An arginine on an exposed strand, flanked by other arginines and lying beside a small hydrophobic patch, marks this site on the urease accessory protein UreE from an unclassified Synechococcus. The binder is a 63-residue minibinder. All structures and binding outcomes described here come from computation, not from experiment.

Target sequence: MIPAAASLSPEPQPPVLTRRFFGGNPAALRLALSAEERQCLRGRRHSVCGRPLLLHLPRGEALQPGELLAPASGDELLVRVEAAPEPLLQVRAADPLALLQAAYHLGNRHVALEIQPGELRLLQDPVLAHLLEHRGLWLQAIVAPFLPESGAYGHADAHSNADAHSHADGHGHAHGHSHEHGHSHAAAHSHDG

Starting design: MEYVYQDEKGNFRLTEEALRRLSPELREEMRRDMKDAGPSESPEDKLFFFEYVVREELAKAAQ

A model of the two together, with the target as the first chain:
Amino acid sequence: MIPAAASLSPEPQPPVLTRRFFGGNPAALRLALSAEERQCLRGRRHSVCGRPLLLHLPRGEALQPGELLAPASGDELLVRVEAAPEPLLQVRAADPLALLQAAYHLGNRHVALEIQPGELRLLQDPVLAHLLEHRGLWLQAIVAPFLPESGAYGHADAHSNADAHSHADGHGHAHGHSHEHGHSHAAAHSHDG
Amino acid sequence: MEYVYQDEKGNFRLTEEALRRLSPELREEMRRDMKDAGPSESPEDKLFFFEYVVREELAKAAQ
């Protein structure tokens, strides 16, 4: 245990990445992340070669494969985001209508889906695999990058500014500008907890 | 860690020292972040990251 005088962790502090952008710049490191991990912009990660990195990026959209991450100043340590291979189910069918129906029903279950010509992909799940096979779909377990449709993780979950600034100028009366967006009490939707 | 620890239920919490030094606004922001932390690296990785964030905020406040 480190004495109080060295109140930091015994590990040296990893590089901190605070900027993100697209570019053709060469990257010193690669960071392979699952689709779920790309949703999270803050935390300690490990590059492909094992080097620890701290992500402390501004709030925003999920990381996209091909993006570069950089420290606050300088470009001496650029890190390229990649989609890590994940265990997936590849779903096919002889009838294209069957795939459309499957995508609809899986979407109703909030399943993240990658949609490609002639197939669907989803994370391996034994219950879903059984249900899809029972419906006559052909499944194959594969390991591959997972690139689900946008919105697959519920774009809205971040509460990312659902408070669209009120457009209204009609600002009805009032006082109260609607920019209070007091809907915080509305929606009562259980967020699943 | 001096400012962040993990309790027996696995929740991340601020220490008394962190509570004394962080403004009420930053305390609430940290609590929200620790509750909503994404996928994971290990709990050790999360703890390390949250400690780093508190230390950075305290350093900025001292400027």

That arginine is the target's Arg44, and in the starting design it forms a salt bridge with binder Asp45. Further along the binder's third helix, Phe48, Phe49 and Tyr52 lie against the target. Asp33 in the second helix pairs with target Arg42, while binder loop residues Pro39 and Glu41 rest on target Glu36 and Arg45, respectively.

## Trial 1: E41W, Y52L, E56D

With E41W, Y52L and E56D, the variant is predicted to fall far short of the starting design. It has no reliable pose, so only the old contacts can be read. Tryptophan removes an acid beside target Arg45, and leucine removes the ring covering target Val16, Leu54 and His56. Either loss could matter, whereas binder Glu56 has no steady contact to lose.

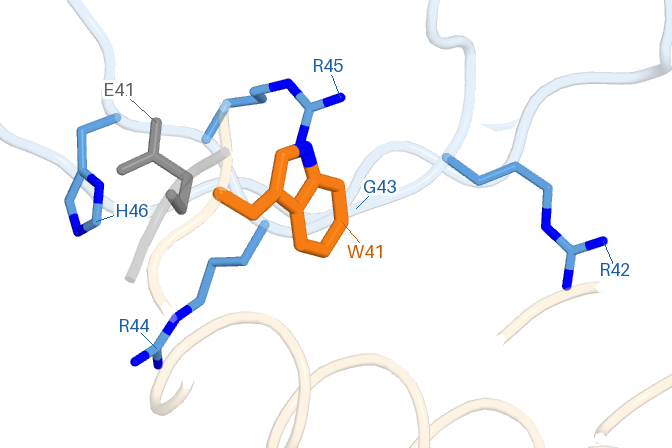
E41W, overlaid on the earlier pose near target Arg42 to His46, with the old side chain gray, the new one orange and target residues blue. In every panel, a dashed line is a polar contact in that particular model; some don't hold up in repeat predictions, and the text doesn't count them.

## Trial 2: D33I, K35E, E56M

Together, D33I, K35E and E56M greatly weaken the predicted interaction, and no dependable complex emerges. Of the three original residues, only Asp33 steadily touches the target. Isoleucine cannot reproduce its salt bridge with target Arg42, a plausible cause that this trial does not isolate.

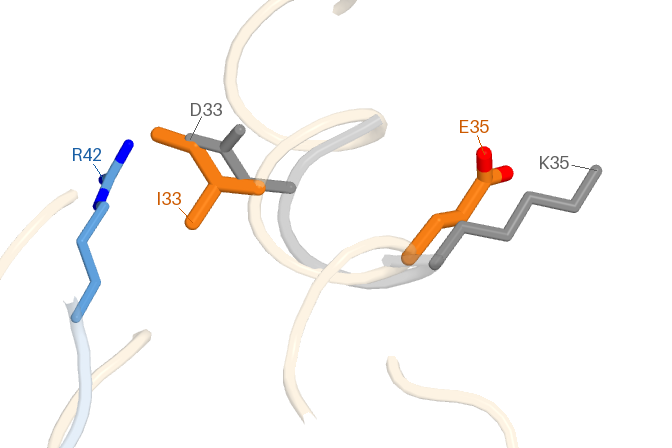
D33I and K35E, overlaid on the earlier pose, with target Arg42.

## Trial 3: E2H, D45E

E2H and D45E are expected to render the binder far less able to bind. Its placement becomes uncertain. Binder Glu2 is a loop residue without steady contact, while Asp45 both lies against target Arg44 and pairs with its charge. Glutamate keeps the charge but adds a methylene group, so the pairing may depend on side-chain length.

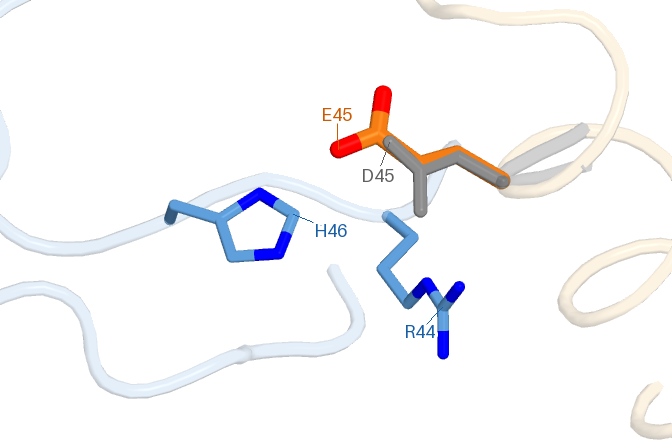
D45E, overlaid on the earlier pose, with target Arg44 and His46.

## Trial 4: E41I, E44H

What E41I and E44H produce is much weaker predicted binding, again without a trustworthy pose. In the working design, Glu41 rests on target Arg45, and Glu44 in the third helix grazes target Arg44. Removing both acids probably reduces attraction to this positively charged strand.

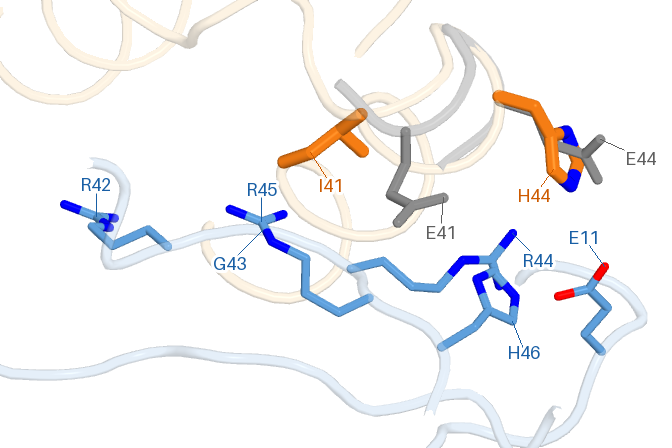
E41I and E44H, overlaid on the earlier pose, with target Glu11 and Arg42 to His46.

## Trial 5: E57L

The E57L variant outperforms the working design in the prediction, and the change is carried forward. Neither glutamate nor leucine at this third-helix position makes steady contact with the target, so direct contacts do not explain the gain. The pose shifts, and leucine, which suits helices well, may act through the binder's own structure.

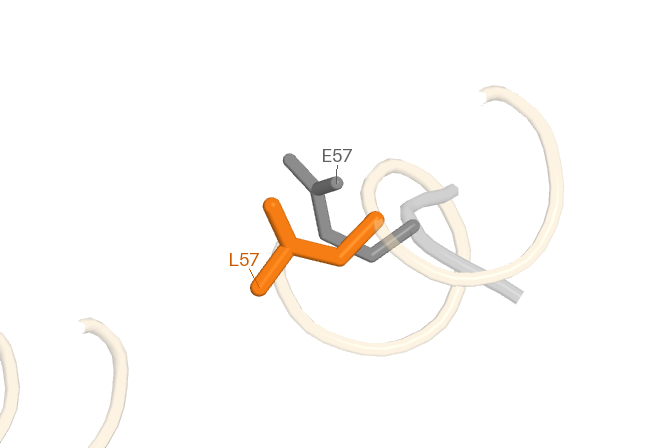
E57L, with no target residue near enough to be drawn.

## Trial 6: R21Q, F48E, F49Y

The combined effect of R21Q, F48E and F49Y is to weaken the modelled interaction. Binder Phe48 lies against target Pro14, Arg44 and Leu54. Glutamate there forms a salt bridge with Arg44 but gives up both hydrophobic partners. Tyr49 keeps the contacts with target Arg42 and Gly43, reaches Leu54 and hydrogen-bonds to His56. Position 21, in the first helix, has no steady contact in either form.

In the shifted pose, binder Ser40 also gains a hydrogen bond to target Glu37, and Glu41 gains one to the backbone of target Arg44. The added polar contacts apparently do not make up for the lost ring at position 48, although no change is tested alone.

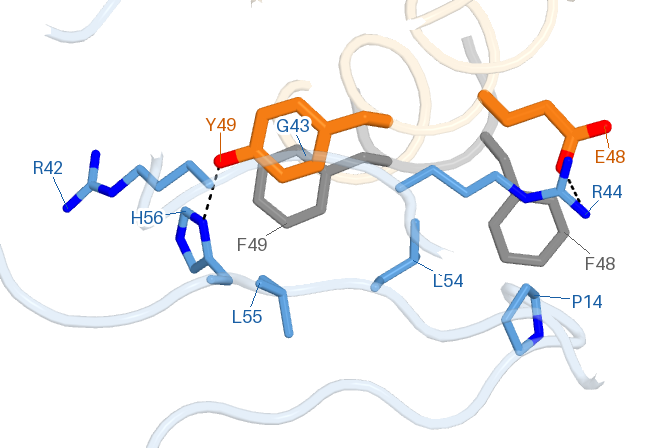
F49Y and F48E, with target residues including Pro14, Arg42, Arg44, Leu54 and His56.

## Trial 7: D45E, Y52F

D45E and Y52F are predicted to make the design a far poorer binder. No reliable pose remains. In the working design, Tyr52 touches target Gln13, Val16, Leu54 and His56 and hydrogen-bonds to the histidine, and phenylalanine lacks the hydroxyl for such a bond. However, D45E also features in the large loss of trial 3, so the longer acid at target Arg44 is at least as plausible a cause.

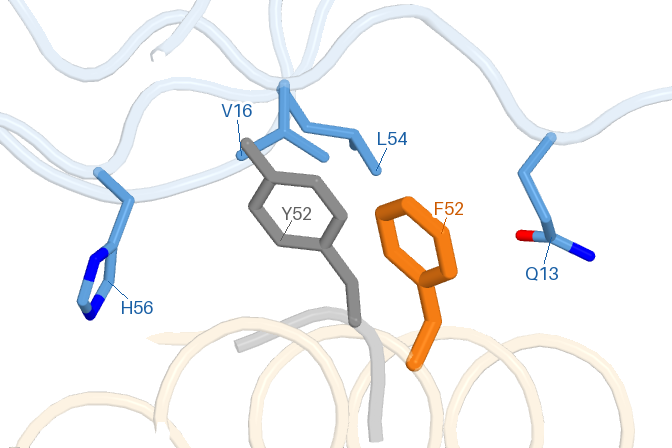
Y52F, with target Gln13, Val16, Leu54 and His56.

## Trial 8: E28A, D36E, Y52W

E28A, D36E and Y52W yield tighter predicted binding, and all three enter the working design. In the second helix, Asp36 has no steady contact, but the longer Glu36 reaches target Arg59 and forms a salt bridge. Binder Arg32 also comes to rest against Arg59, despite their like charges.

Trp52 still covers target Val16, Leu54 and His56, with a hydrogen bond to Gln13 replacing the one to His56. Binder position 28 stays out of steady contact. The new salt bridge is an attractive explanation, but the gain belongs to the set.

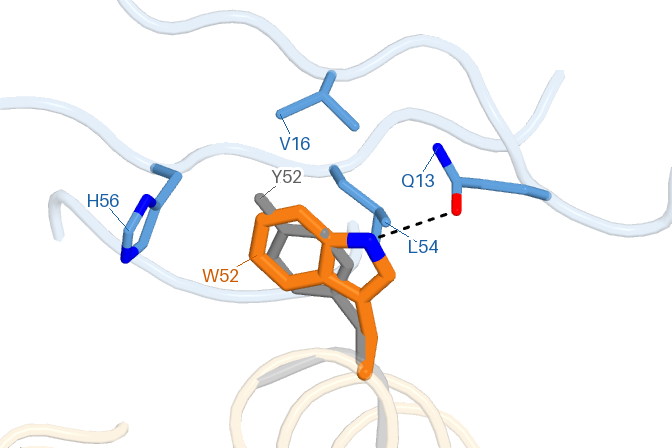
Y52W, with target Gln13, Val16, Leu54 and His56.

## Trial 9: R27Q, D33E

The variant with R27Q and D33E is computed to outperform the working design and replaces it. Where Asp33 pairs only with target Arg42, Glu33 bridges both Arg42 and Arg59 in a shifted pose. The second charge pair may help. An indirect effect of R27Q is also possible, although neither residue at that position steadily touches the target.

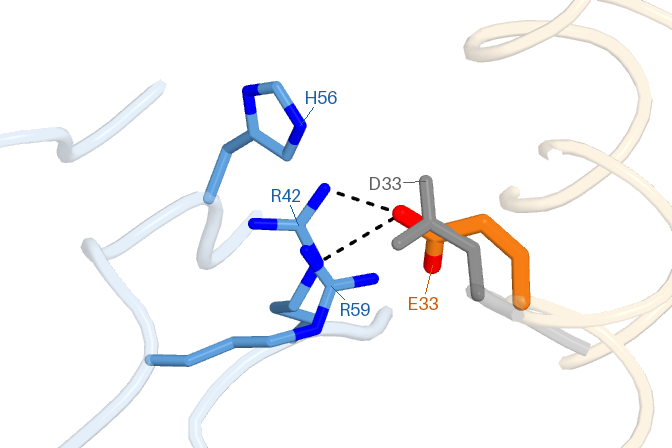
D33E, with target Arg42, His56 and Arg59.

## Trial 10: W52Y

W52Y leaves the predicted interaction about as strong as before, and the working design keeps tryptophan. The pose shifts, but tyrosine meets the same four target residues, with the hydrogen bond moving from Gln13 back to His56. This single change suggests that the patch accepts either aromatic side chain, each offering a broad face and a hydrogen-bonding group.

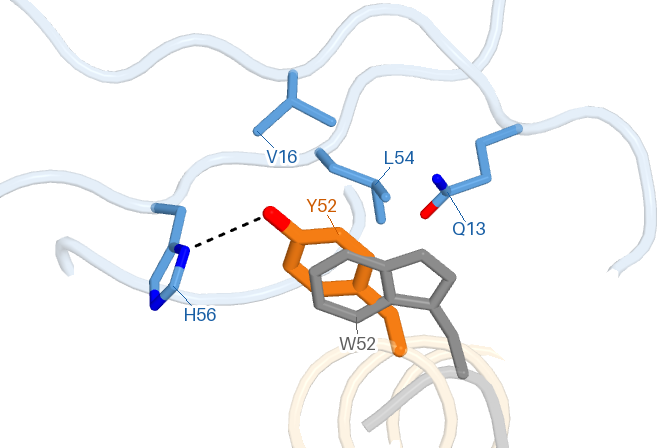
W52Y, with target Gln13, Val16, Leu54 and His56.

## Trial 11: R32V, E36Q, F48H

R32V, E36Q and F48H are expected to leave the binder with much lower affinity. Val32 loses the contact with target Arg59, and neutral Gln36 loses the salt bridge to it, only brushing Arg42. His48 lies against target Arg44 and hydrogen-bonds to it, but no longer covers Pro14 or Leu54. The pose shifts, and binder Glu41 leaves target Arg45. Any relief of repulsion between the arginines seems outweighed by these losses.

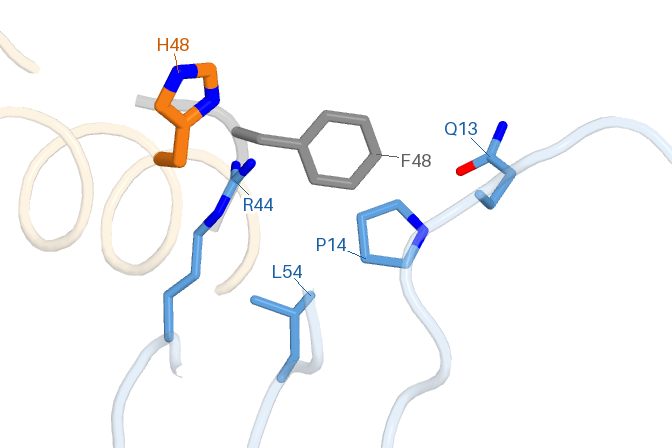
F48H, with target Gln13, Pro14, Arg44 and Leu54.

## Trial 12: E29V, F48V, F49L

What E29V, F48V and F49L bring is far weaker computed binding, with no dependable placement. In the working design, Glu29 in the second helix pairs with target Arg59, which valine cannot do. The two phenylalanines together cover target Pro14, Arg42, Gly43, Arg44, Leu54 and His56. Their replacements remain hydrophobic but are smaller and branched, and probably fit less well than flat rings against arginine and glycine.

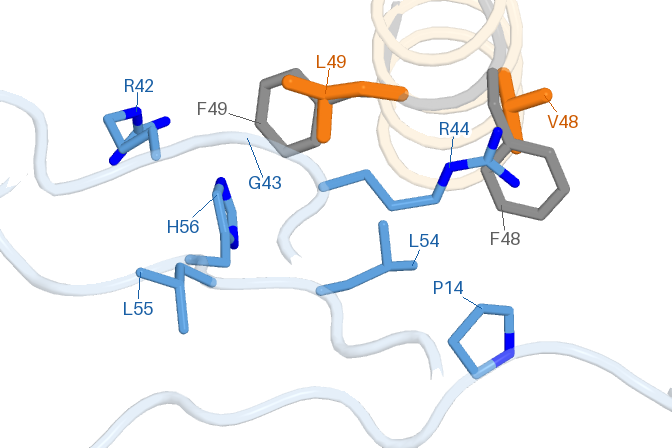
F49L and F48V, overlaid on the earlier pose, with target residues including Pro14, Arg42, Gly43, Arg44 and Leu54.

## Trial 13: M30I, E33D, W52Y

With M30I, E33D and W52Y, the variant is predicted to surpass the working design, and all three changes are kept. The pose shifts, and Asp33 holds both target Arg42 and Arg59, so the double bridge does not require glutamate. Tyr52 regains its hydrogen bond to target His56, though that change alone makes little difference in trial 10. Ile30, like the methionine before it, has no steady target contact. It may adjust how the second helix sits, but the contacts do not clearly explain the gain.

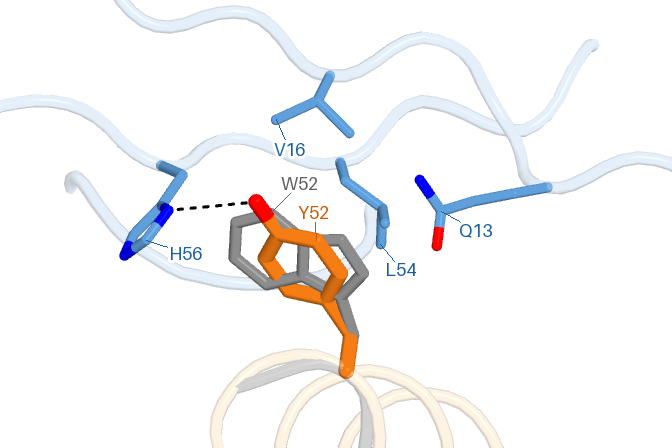
W52Y, with the old binder overlaid on the new pose beside target Gln13, Val16, Leu54 and His56.

## Trial 14: S40H, F49L

S40H and F49L sharply weaken the modelled interaction, leaving the pose unresolved. Binder Ser40 sits in a loop that skims target Glu36 and Glu37, where histidine may be too bulky. Leucine removes the ring lying over target Arg42 and Gly43. F49L also accompanies the large loss in trial 12, which casts suspicion on it without isolating it.

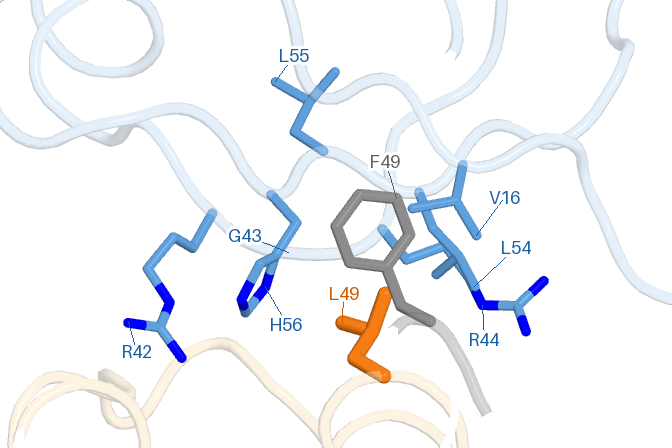
F49L, with target residues including Arg42, Gly43, Leu54 and His56.

## Trial 15: E36N, E44K

E36N and E44K are predicted to make binding far weaker. In the working design, binder Glu36 pairs with target Arg59, and binder Glu44 with target Arg44. Both salt bridges disappear: Asn36 only grazes target His159, and Lys44 has no steady contact. The lysine also puts positive charge near an arginine-rich surface, which probably adds to the cost.

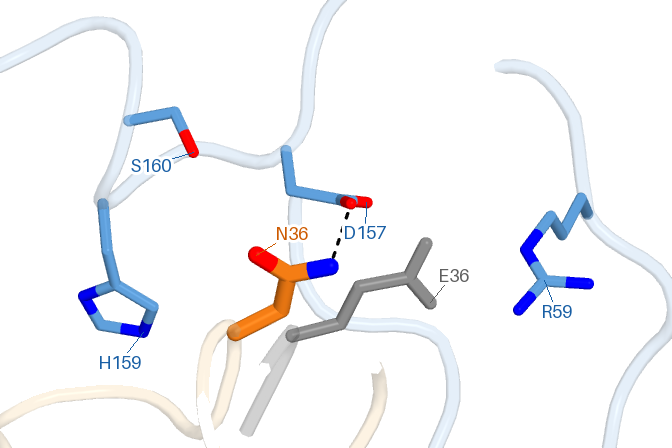
E36N, with target Arg59, Asp157, His159 and Ser160.

## The final design and what the target favors

The best design is that of trial 13, which is predicted to bind far better than the start. It differs by R27Q, E28A, M30I, D36E and E57L, and of these five positions only 36 steadily contacts the target.

Final design: MEYVYQDEKGNFRLTEEALRRLSPELQAEIRRDMKEAGPSESPEDKLFFFEYVVRELLAKAAQ

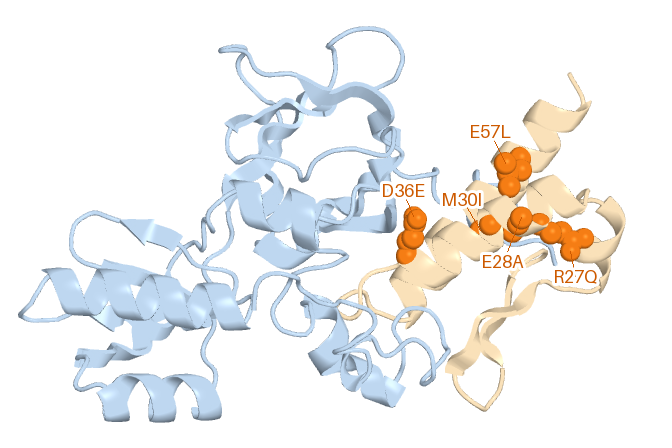
The whole final complex, with the target pale blue, the binder pale orange and side chains that differ from the start as orange spheres.

The predictions favor an aromatic face on the binder's third helix. Phe48 covers target Pro14, Arg44 and Leu54, and Phe49 lies over Arg42 and Gly43. Either tyrosine or tryptophan at position 52 covers target Val16, Leu54 and His56 while making a hydrogen bond.

Around this face, they favor binder acids matched to target arginines: aspartate or glutamate at 33 for Arg42 and Arg59, Glu36 for Arg59, Glu41 for Arg45, and Glu44 and Asp45 for Arg44. They disfavor variants that neutralize or reverse these charges, lengthen Asp45, put a polar residue at 48 or exchange the rings for smaller aliphatic side chains. Because those losses all come from combined changes, the overall pattern of rings bordered by acids is better supported than any single prohibition.